The target is a DUF4224 domain-containing protein from Alcanivorax, possibly a single domain of it.

Target sequence: MTSMRFLTEAELEHLTGYRAPSCQRRELLTMGIRFFTRPKDGHPVVLHEDVAATQKKSTKGREPAWQKAS

Starting antibody Fv, with heavy (HC) and light (LC) chains each numbered sequentially: VH: QVQLVQSGGEVKKPGASVKVSCKASGYTFTDHGISWVRQAPGQGLEWMGWILPILNAAKYAQKVQGRVSMTIDTHTSTANMELRSLRSDDTAVYYCAKGPKVSDPSKRGDALDVWGQGTTVTVSS VL: DVVMTQSPLSLPVTLGQPASISCRSSQSLLYEGVGDLLSWFQQRPGQSPRRLIYKASNRASGVPDRFSGSGSGTDFTLKISRVEAEDVGVYYCMQDVRYPYTFGGGTKVEIK

Computed backbone of the complex, before any changes:
């Protein structure tokens, strides 16, 4: 039986290029990667399989173009 | 014992594509990212992006975004870089290089410790 | 992009004498809790780059102790305490704190 695997903080920092939770969430949205938000501190929680599932559609590796609007 | 061995040099015409392979040995392939770095004749080093095998995800430098694809084959421990719509200014030696263990925070900053031998790509009409 | 500026561009040195190469970044390279994410590479003529220093001051495995790195934040230095003939080549600094990873323009070390 295969266990679900979440990205570590280090993996998430490499994937998004950011350490700050709000920046990480913004980049994940730009990449089209599904995530859940920890209520306590806003850190995104990402399943390993969700990165693989969206890889073909999102390959952005630069600074986000978006500014916070809300 | 850690070794990255690249495919042979290529001569291409403008508009064509090139695929450079990089076979890794001597370490756990999926634990580390693979960067691609190029060097035009007489010029410095330019990072093109990297692929993170454990995440099956790639980051590309903006200059090559849209023209590059980085992929892996975990069965053969091989990373591939394809550059499409080649231009004369893509003439360069292309290197692969091993990155840090992605899941280990203590390895942040331990980048590009082992390099392949380089693959010369010449784009001329 | 983080701009990495090296000086000098060309550094002729006498065998046995010290050499010093400067690298300045347009942004701090400090990664909190880890250190400064600055590496130094040597490229001998006709060869692939070889990593000398990582995290500003850590010598890579197999690198002679005549090579040392120092600095923090935005100002970094690579020193060779006594230059040997095999040290001829081009030296590059690189940051990996933000994408895209960027290199300095290089410093060519030659023996006089």
């Amino acid at each position: 039986m295969t266990s679900m695997r979440f990205l570590t903080e280090a993996e998430l920092e490499h994937l998004t290029g950011y350490r700050a939770p709000s920046c990480q969430r913004r980049e994940l949205l730009t990449m089209g990667i599904r995530f859940f938000t920890r209520p306590k501190d806003g850190h995104p929680v990402v399943l390993h399989e969700d990165v693989a599932a969206t890889q073909k559609k999102s390959t952005k590796g630069r600074e986000p173009a978006w500014q916070k609007a809300s | 014992q850690v070794q990255l061995v690249q495919s042979g040099g290529e001569v291409k015409k403008p508009g064509a594509s090139v695929k450079v392979s990089c076979k890794a040995s001597g370490y756990t392939f999926t634990d580390h990212g693979i960067s691609w770095v190029r060097q035009a004749p007489g010029q410095g080093l330019e990072w093109m992006g990297w692929i993170l095998p454990i995440l099956n995800a790639a980051k590309y430098a903006q200059k090559v975004q849209g023209r590059v694809s980085m992929t892996i084959d975990t069965h053969t421990s091989t990373a591939n870089m394809e550059l499409r719509s080649l231009r004369s200014d893509d003439t360069a030696v292309y290197y692969c290089a091993k990155g840090p263990k992605v899941s280990d925070p203590s390895k942040r900053g331990d980048a590009l410790d082992v390099w392949g031998q380089g693959t010369t790509v010449t784009v001329s009409s | 992009d983080v701009v990495m500026t090296q000086s000098p561009l060309s550094l002729p040195v006498t065998l046995g004498q010290p050499a010093s190469i400067s690298c300045r970044s347009s942004q701090s390279l400090l990664y909190e809790g880890v250190g400064d994410l600055l590496s130094w590479f040597q490229q001998r003529p006709g060869q692939s780059p070889r990593r000398l220093i990582y995290k500003a001051s850590n010598r890579a495995s197999g690198v002679p102790d005549r090579f040392s790195g120092s600095g923090s934040g935005t100002d970094f230095t690579l020193k060779i305490s006594r230059v040997e003939a095999e040290d001829v080549g081009v030296y590059y600094c690189m940051q990996d704190v933000r994408y895209p990873y960027t290199f300095g323009g290089g410093t060519k070390v030659e023996i006089k």

All structures and binding effects described here are computed, not measured.

What does HC L55A + LC Y99F do? HC Leu55 rests against target Leu7, Glu11 and Leu15, while LC Tyr99 hydrogen-bonds to the backbone of target His14 and lies against Gly17.

Result: The mutant underperforms badly in silico, with no reliable binding pose. Alanine offers less hydrophobic surface and phenylalanine lacks tyrosine's hydroxyl, so either mutation could be responsible.

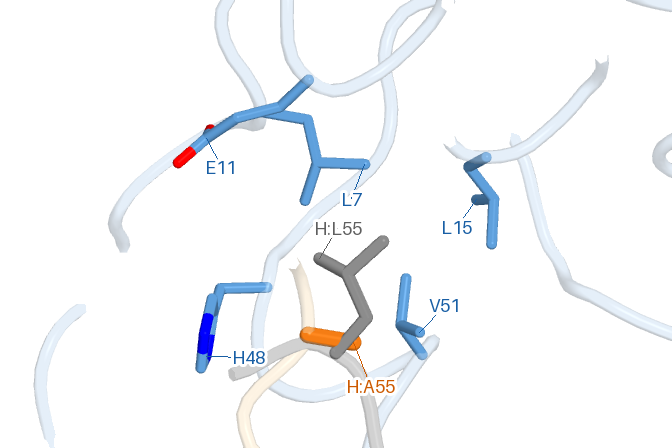
HC L55A near target Leu7, Glu11, Leu15, His48 and Val51, with the old side chain gray, the new one orange and target residues blue. Throughout, dashed lines are the polar contacts of just the one model drawn; the text goes by what most predictions agree on, which may be fewer bonds.

How does HC N56E + LC Y99S compare with the starting baseline? HC Asn56 only grazes target Ala52 and Gln55, and LC Tyr99 contacts target His14 and Gly17.

Result: This pair is computed to be highly unfavorable, and its placement is uncertain. Serine is probably too short to stand in for tyrosine, though the added negative charge may also matter.

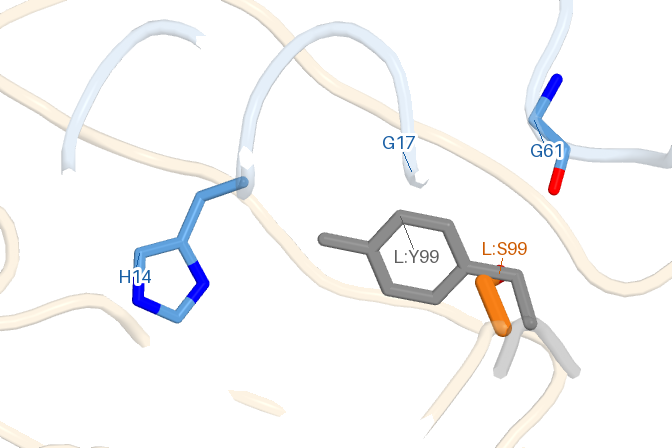
LC Y99S laid onto the baseline pose, with target His14, Gly17 and Gly61.

What happens with HC L55F + A58Y? HC Leu55 covers target Leu7, Glu11 and Leu15, whereas HC Ala58 just brushes target Gln55.

Result: The calculation strongly disfavors the mutant and finds no dependable pose. One or both aromatic rings may be too bulky for this CDR-H2 loop to sit against the target.

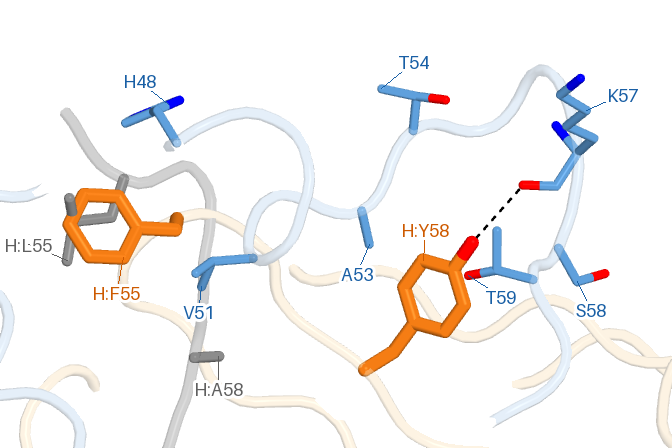
HC L55F + A58Y, with target residues including His48, Val51 and Thr54.

What about HC A58T + P105R? HC Ala58 has only slight contact with target Gln55, and HC Pro105, in CDR-H3, leans on target Ala10.

Result: The mutant outperforms the baseline in silico and replaces it. HC Thr58 hydrogen-bonds to target Gln55. HC Arg105 lies along target Ala10, Glu13 and Arg19, forming a salt bridge with Glu13. These polar gains plausibly outweigh the like charge of target Arg19, though neither mutation is tested alone.

The pose also shifts. HC Trp50 moves from target His14 to Leu15, and LC Tyr99 reaches target Thr16. HC Lys59 loses its hydrogen bond to target Leu15, and HC Ser103 leaves target Glu11.

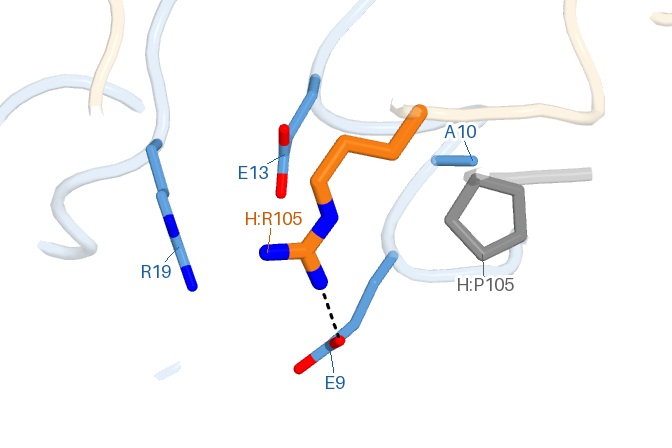
HC P105R, with target Glu9, Ala10, Glu13 and Arg19.

How does HC P100M + R108N fare? Both original residues press against target His14, and HC Arg108 also meets target Gly17.

Result: It is heavily disfavored by the calculation, with no trustworthy pose. Removing proline may loosen CDR-H3, and asparagine may lack arginine's reach.

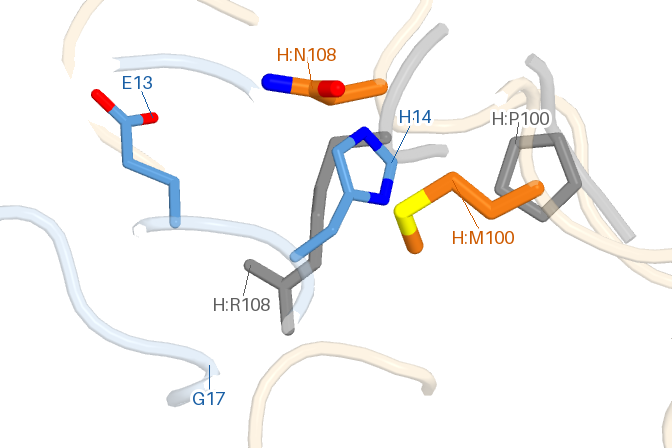
HC P100M + R108N laid onto the baseline pose, with target Glu13, His14 and Gly17.

What is the effect of HC K101T + R105N? HC Lys101 skims target His14, while HC Arg105 pairs with target Glu13 and touches Ala10 and Arg19.

Result: The mutant falls far below the baseline in silico and cannot be placed reliably. Asparagine cannot form the salt bridge, and both mutations remove positive charge near an acidic target helix, a likely cost.

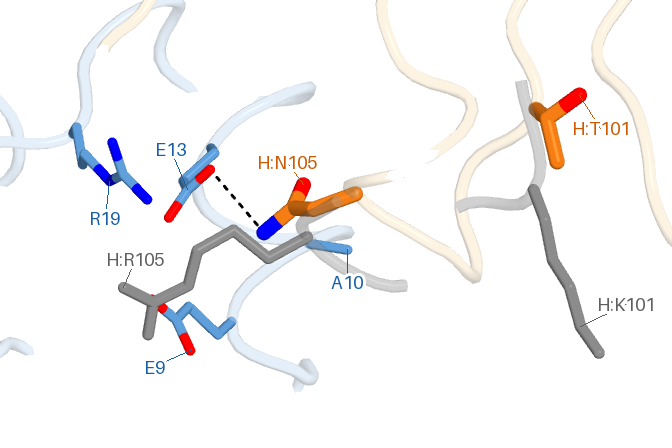
HC K101T + R105N, with target Glu9, Ala10, Glu13 and Arg19.

What follows from HC R108V + LC Y99S? HC Arg108 and LC Tyr99 both contact target His14 and Gly17. The tyrosine also touches target Thr16 and hydrogen-bonds to the His14 backbone.

Result: The combination is computed to be very unfavorable, and no clear pose emerges. Shortening both side chains probably leaves this helix end poorly covered.

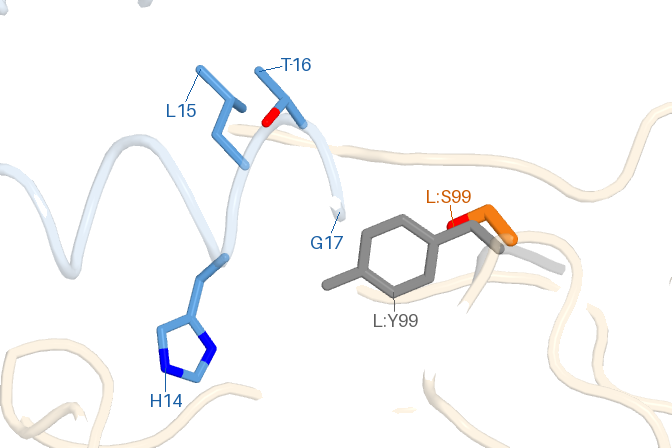
LC Y99S laid onto the baseline pose, with target His14, Leu15, Thr16 and Gly17.

How does the model respond to HC L55V + V102S? HC Leu55 spans target Leu7, Glu11 and Leu15, and HC Val102 sits against target Glu11 and His14.

Result: This mutant underperforms in silico. HC Val55 no longer reaches target Leu15. HC Ser102 keeps contact with target His14 and adds a hydrogen bond to it, but leaves Glu11. That bond apparently does not repay the lost nonpolar contact.

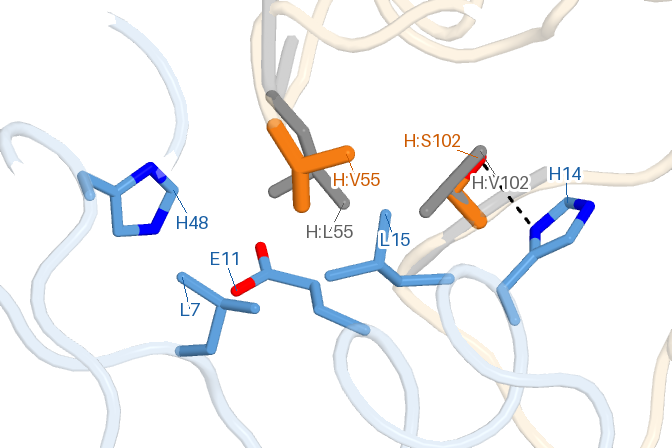
HC L55V + V102S, with target Leu7, Glu11, His14, Leu15 and His48.

Where does HC I54S + N56G land? HC Ile54 hydrogen-bonds through its backbone to target His48, and HC Asn56 grazes target Val51, Ala52 and Gln55.

Result: The calculation favors the pair, which becomes the baseline. Contacts are essentially unchanged and do not explain the gain. Smaller residues may let CDR-H2 turn more comfortably.

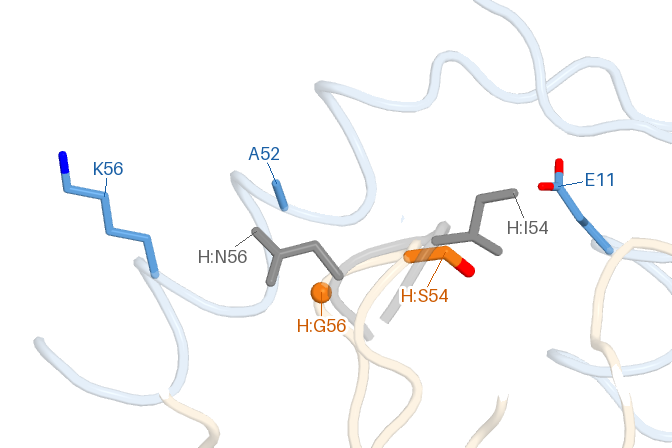
HC I54S + N56G, with target Glu11, Ala52 and Lys56.

What comes of HC D104Q + LC Y99E? HC Asp104 hardly meets target Ala10, while LC Tyr99 bonds to the backbone of target His14 and covers Thr16 and Gly17.

Result: The change is computed to be unfavorable. LC Glu99 makes no lasting contact, HC Leu52 leaves target His14, and HC Val102 leaves target Glu11. The backbone of HC Gln104 does hydrogen-bond to target His14, and HC Lys59 and Arg108 gain contact with target Met31 and His14, respectively. Losing the tyrosine probably outweighs these gains.

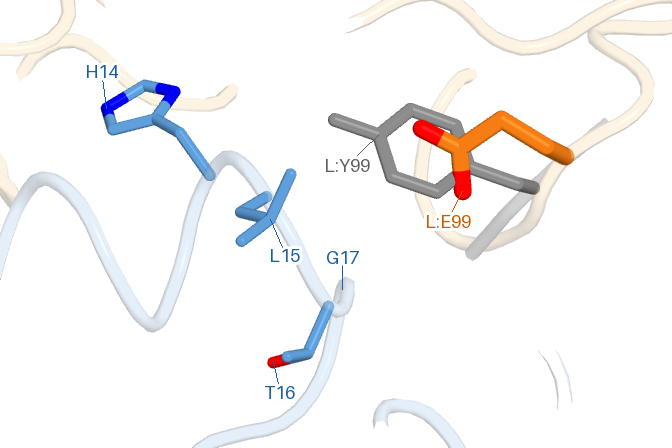
LC Y99E, with target His14, Leu15, Thr16 and Gly17.

What does HC K101R + D110N + LC E32D change? Neither HC residue holds a persistent target contact, and the backbone of LC Glu32 hydrogen-bonds to target Arg19.

Result: The mutant roughly ties in silico, so the baseline stays. Both HC positions remain uninvolved. LC Asp32 keeps the backbone bond and adds a salt bridge to target Arg19, which may be too exposed to water to contribute much.

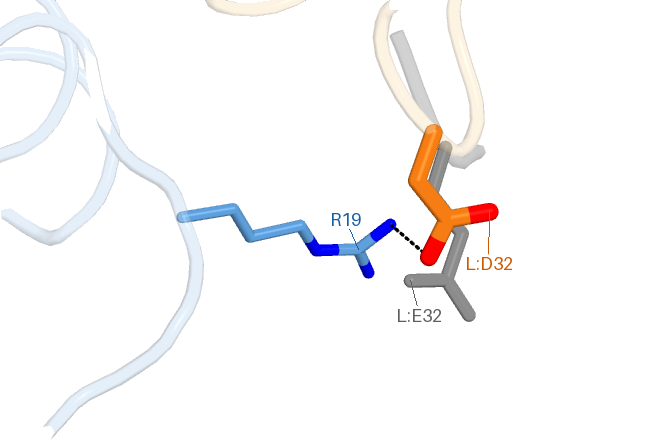
LC E32D, with target Arg19.

How does HC S54H + D104Y perform? HC Ser54 bonds through its backbone to target His48, and HC Asp104 lightly touches target Ala10.

Result: It is sharply disfavored by the calculation and has no convincing pose. The rings may crowd the interface or reshape their loops. Both mutants replacing HC Asp104 underperform, so it could have a structural role despite its slight contact.

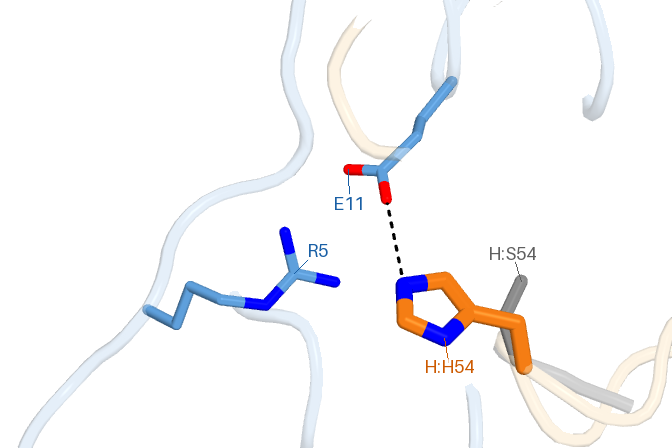
HC S54H, with target Arg5 and Glu11.

What happens with HC L52T + T58S? HC Leu52 lies against target His14, and HC Thr58 hydrogen-bonds to target Gln55 through both side chain and backbone.

Result: The pair is computed to be about neutral and is not carried forward. HC Thr52 only skims target His14, and HC Ser58 keeps just the backbone bond. Possibly in compensation, HC Lys59 regains its hydrogen bond to the backbone of target Leu15, and HC Arg108 settles on target Gly17.

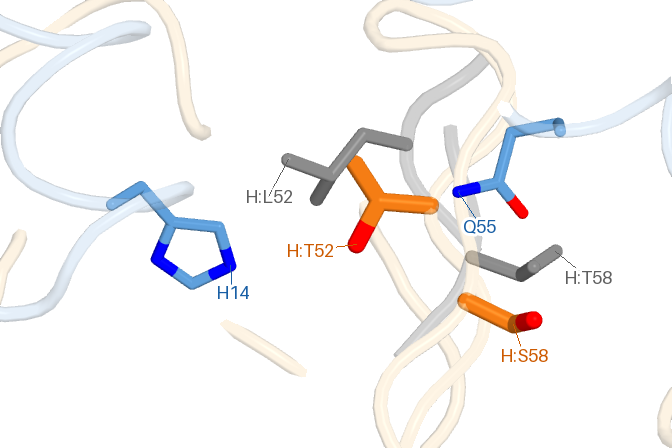
HC L52T + T58S, with target His14 and Gln55.

What about HC K59I + P100Q? HC Lys59 forms a salt bridge with target Glu27, and HC Pro100 rests on target His14.

Result: The mutant underperforms by a wide margin in silico. HC Ile59 loses the salt bridge and merely brushes target Leu15. HC Trp50 and Leu55 come away from target Leu15, and HC Leu52 from target His14, although HC Gln100 keeps contact with that histidine and HC Arg108 gains it. The lysine may anchor CDR-H2, but the proline's loss could contribute too.

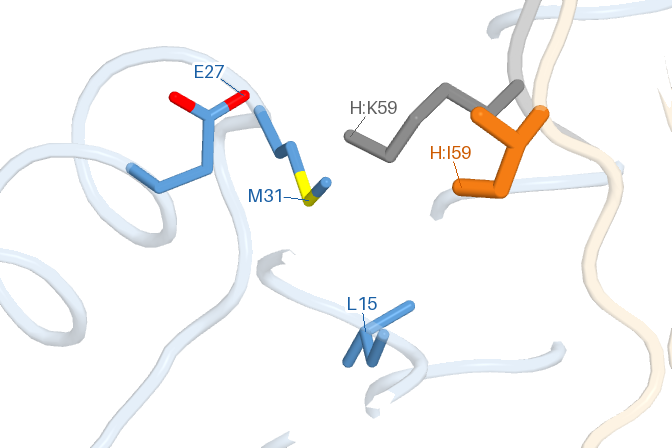
HC K59I, with target Leu15, Glu27 and Met31.

How does HC K107Y + LC E32D + V97I compare? HC Lys107 has no consistent target contact, the LC Glu32 backbone bonds to target Arg19, and LC Val97 grazes target Gly17.

Result: The calculation favors this mutant, making it the baseline. HC Tyr107 only brushes target His14, and the LC contacts are unchanged, with no salt bridge from Asp32 this time. The benefit may be indirect: HC Arg105 gains a salt bridge to target Glu9, HC Lys59 meets target Met31, and HC Arg108 meets target His14. Meanwhile, HC Leu52 and Pro100 leave target His14, and HC Leu55 leaves target Leu7. No single mutation can be credited.

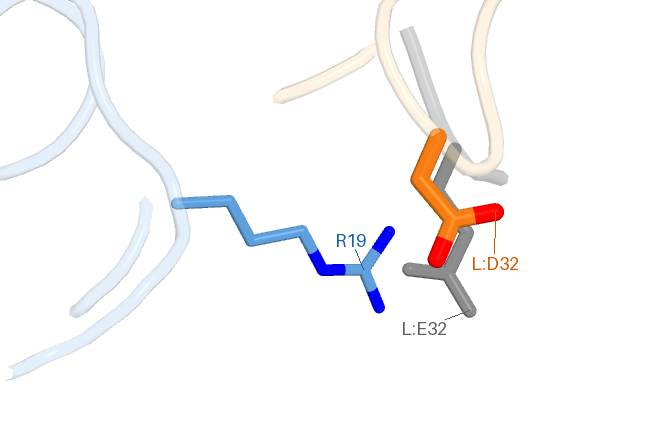
LC E32D, with target Arg19.

The best design overall carries HC I54S + N56G + A58T + P105R + K107Y and LC E32D + V97I. It far outperforms the starting design in silico, with a confidently predicted interface.

Final sequence: VH: QVQLVQSGGEVKKPGASVKVSCKASGYTFTDHGISWVRQAPGQGLEWMGWILPSLGATKYAQKVQGRVSMTIDTHTSTANMELRSLRSDDTAVYYCAKGPKVSDRSYRGDALDVWGQGTTVTVSS VL: DVVMTQSPLSLPVTLGQPASISCRSSQSLLYDGVGDLLSWFQQRPGQSPRRLIYKASNRASGVPDRFSGSGSGTDFTLKISRVEAEDVGVYYCMQDIRYPYTFGGGTKVEIK

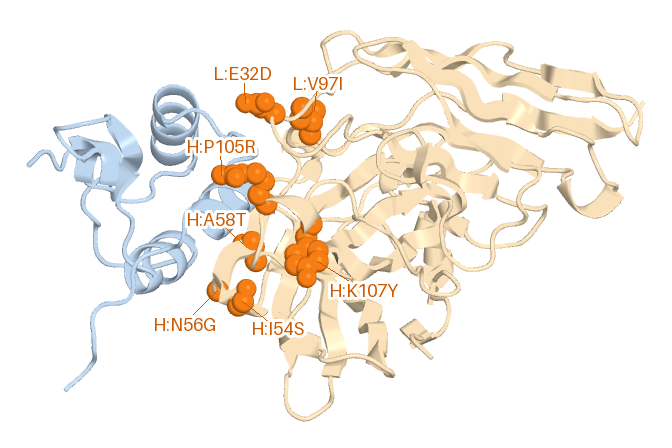
The final complex, with the target pale blue, the binder pale orange and side chains that differ from the start as orange spheres.

The predictions favor a binder that wraps the end of the target helix around His14 and Leu15. HC Trp50 and Leu55 give target Leu15 hydrophobic cover, while HC Val102 and Arg108 lie against target His14. LC Tyr99 combines a ring for target Thr16 and Gly17 with a hydrogen bond to the His14 backbone. Beyond the helix, LC Arg98 meets target Gly17 and Tyr18, and LC Tyr31 and Asp32 engage target Arg19.

Long, positive side chains suit the target's glutamates, with HC Arg105 reaching Glu9 and Glu13, and HC Lys59 reaching Glu27. Small residues are favored at HC 54, 56 and 58, with hydrogen bonds from HC 54 to target His48 and from HC 58 to target Gln55.

Because mutations always come in combination, these preferences are inferences. The calculations argue against putting rings at HC 54 or 58, resizing HC Leu55, removing the charge at HC 59 or 105, and replacing LC Tyr99 or HC Pro100, Asp104 or Arg108.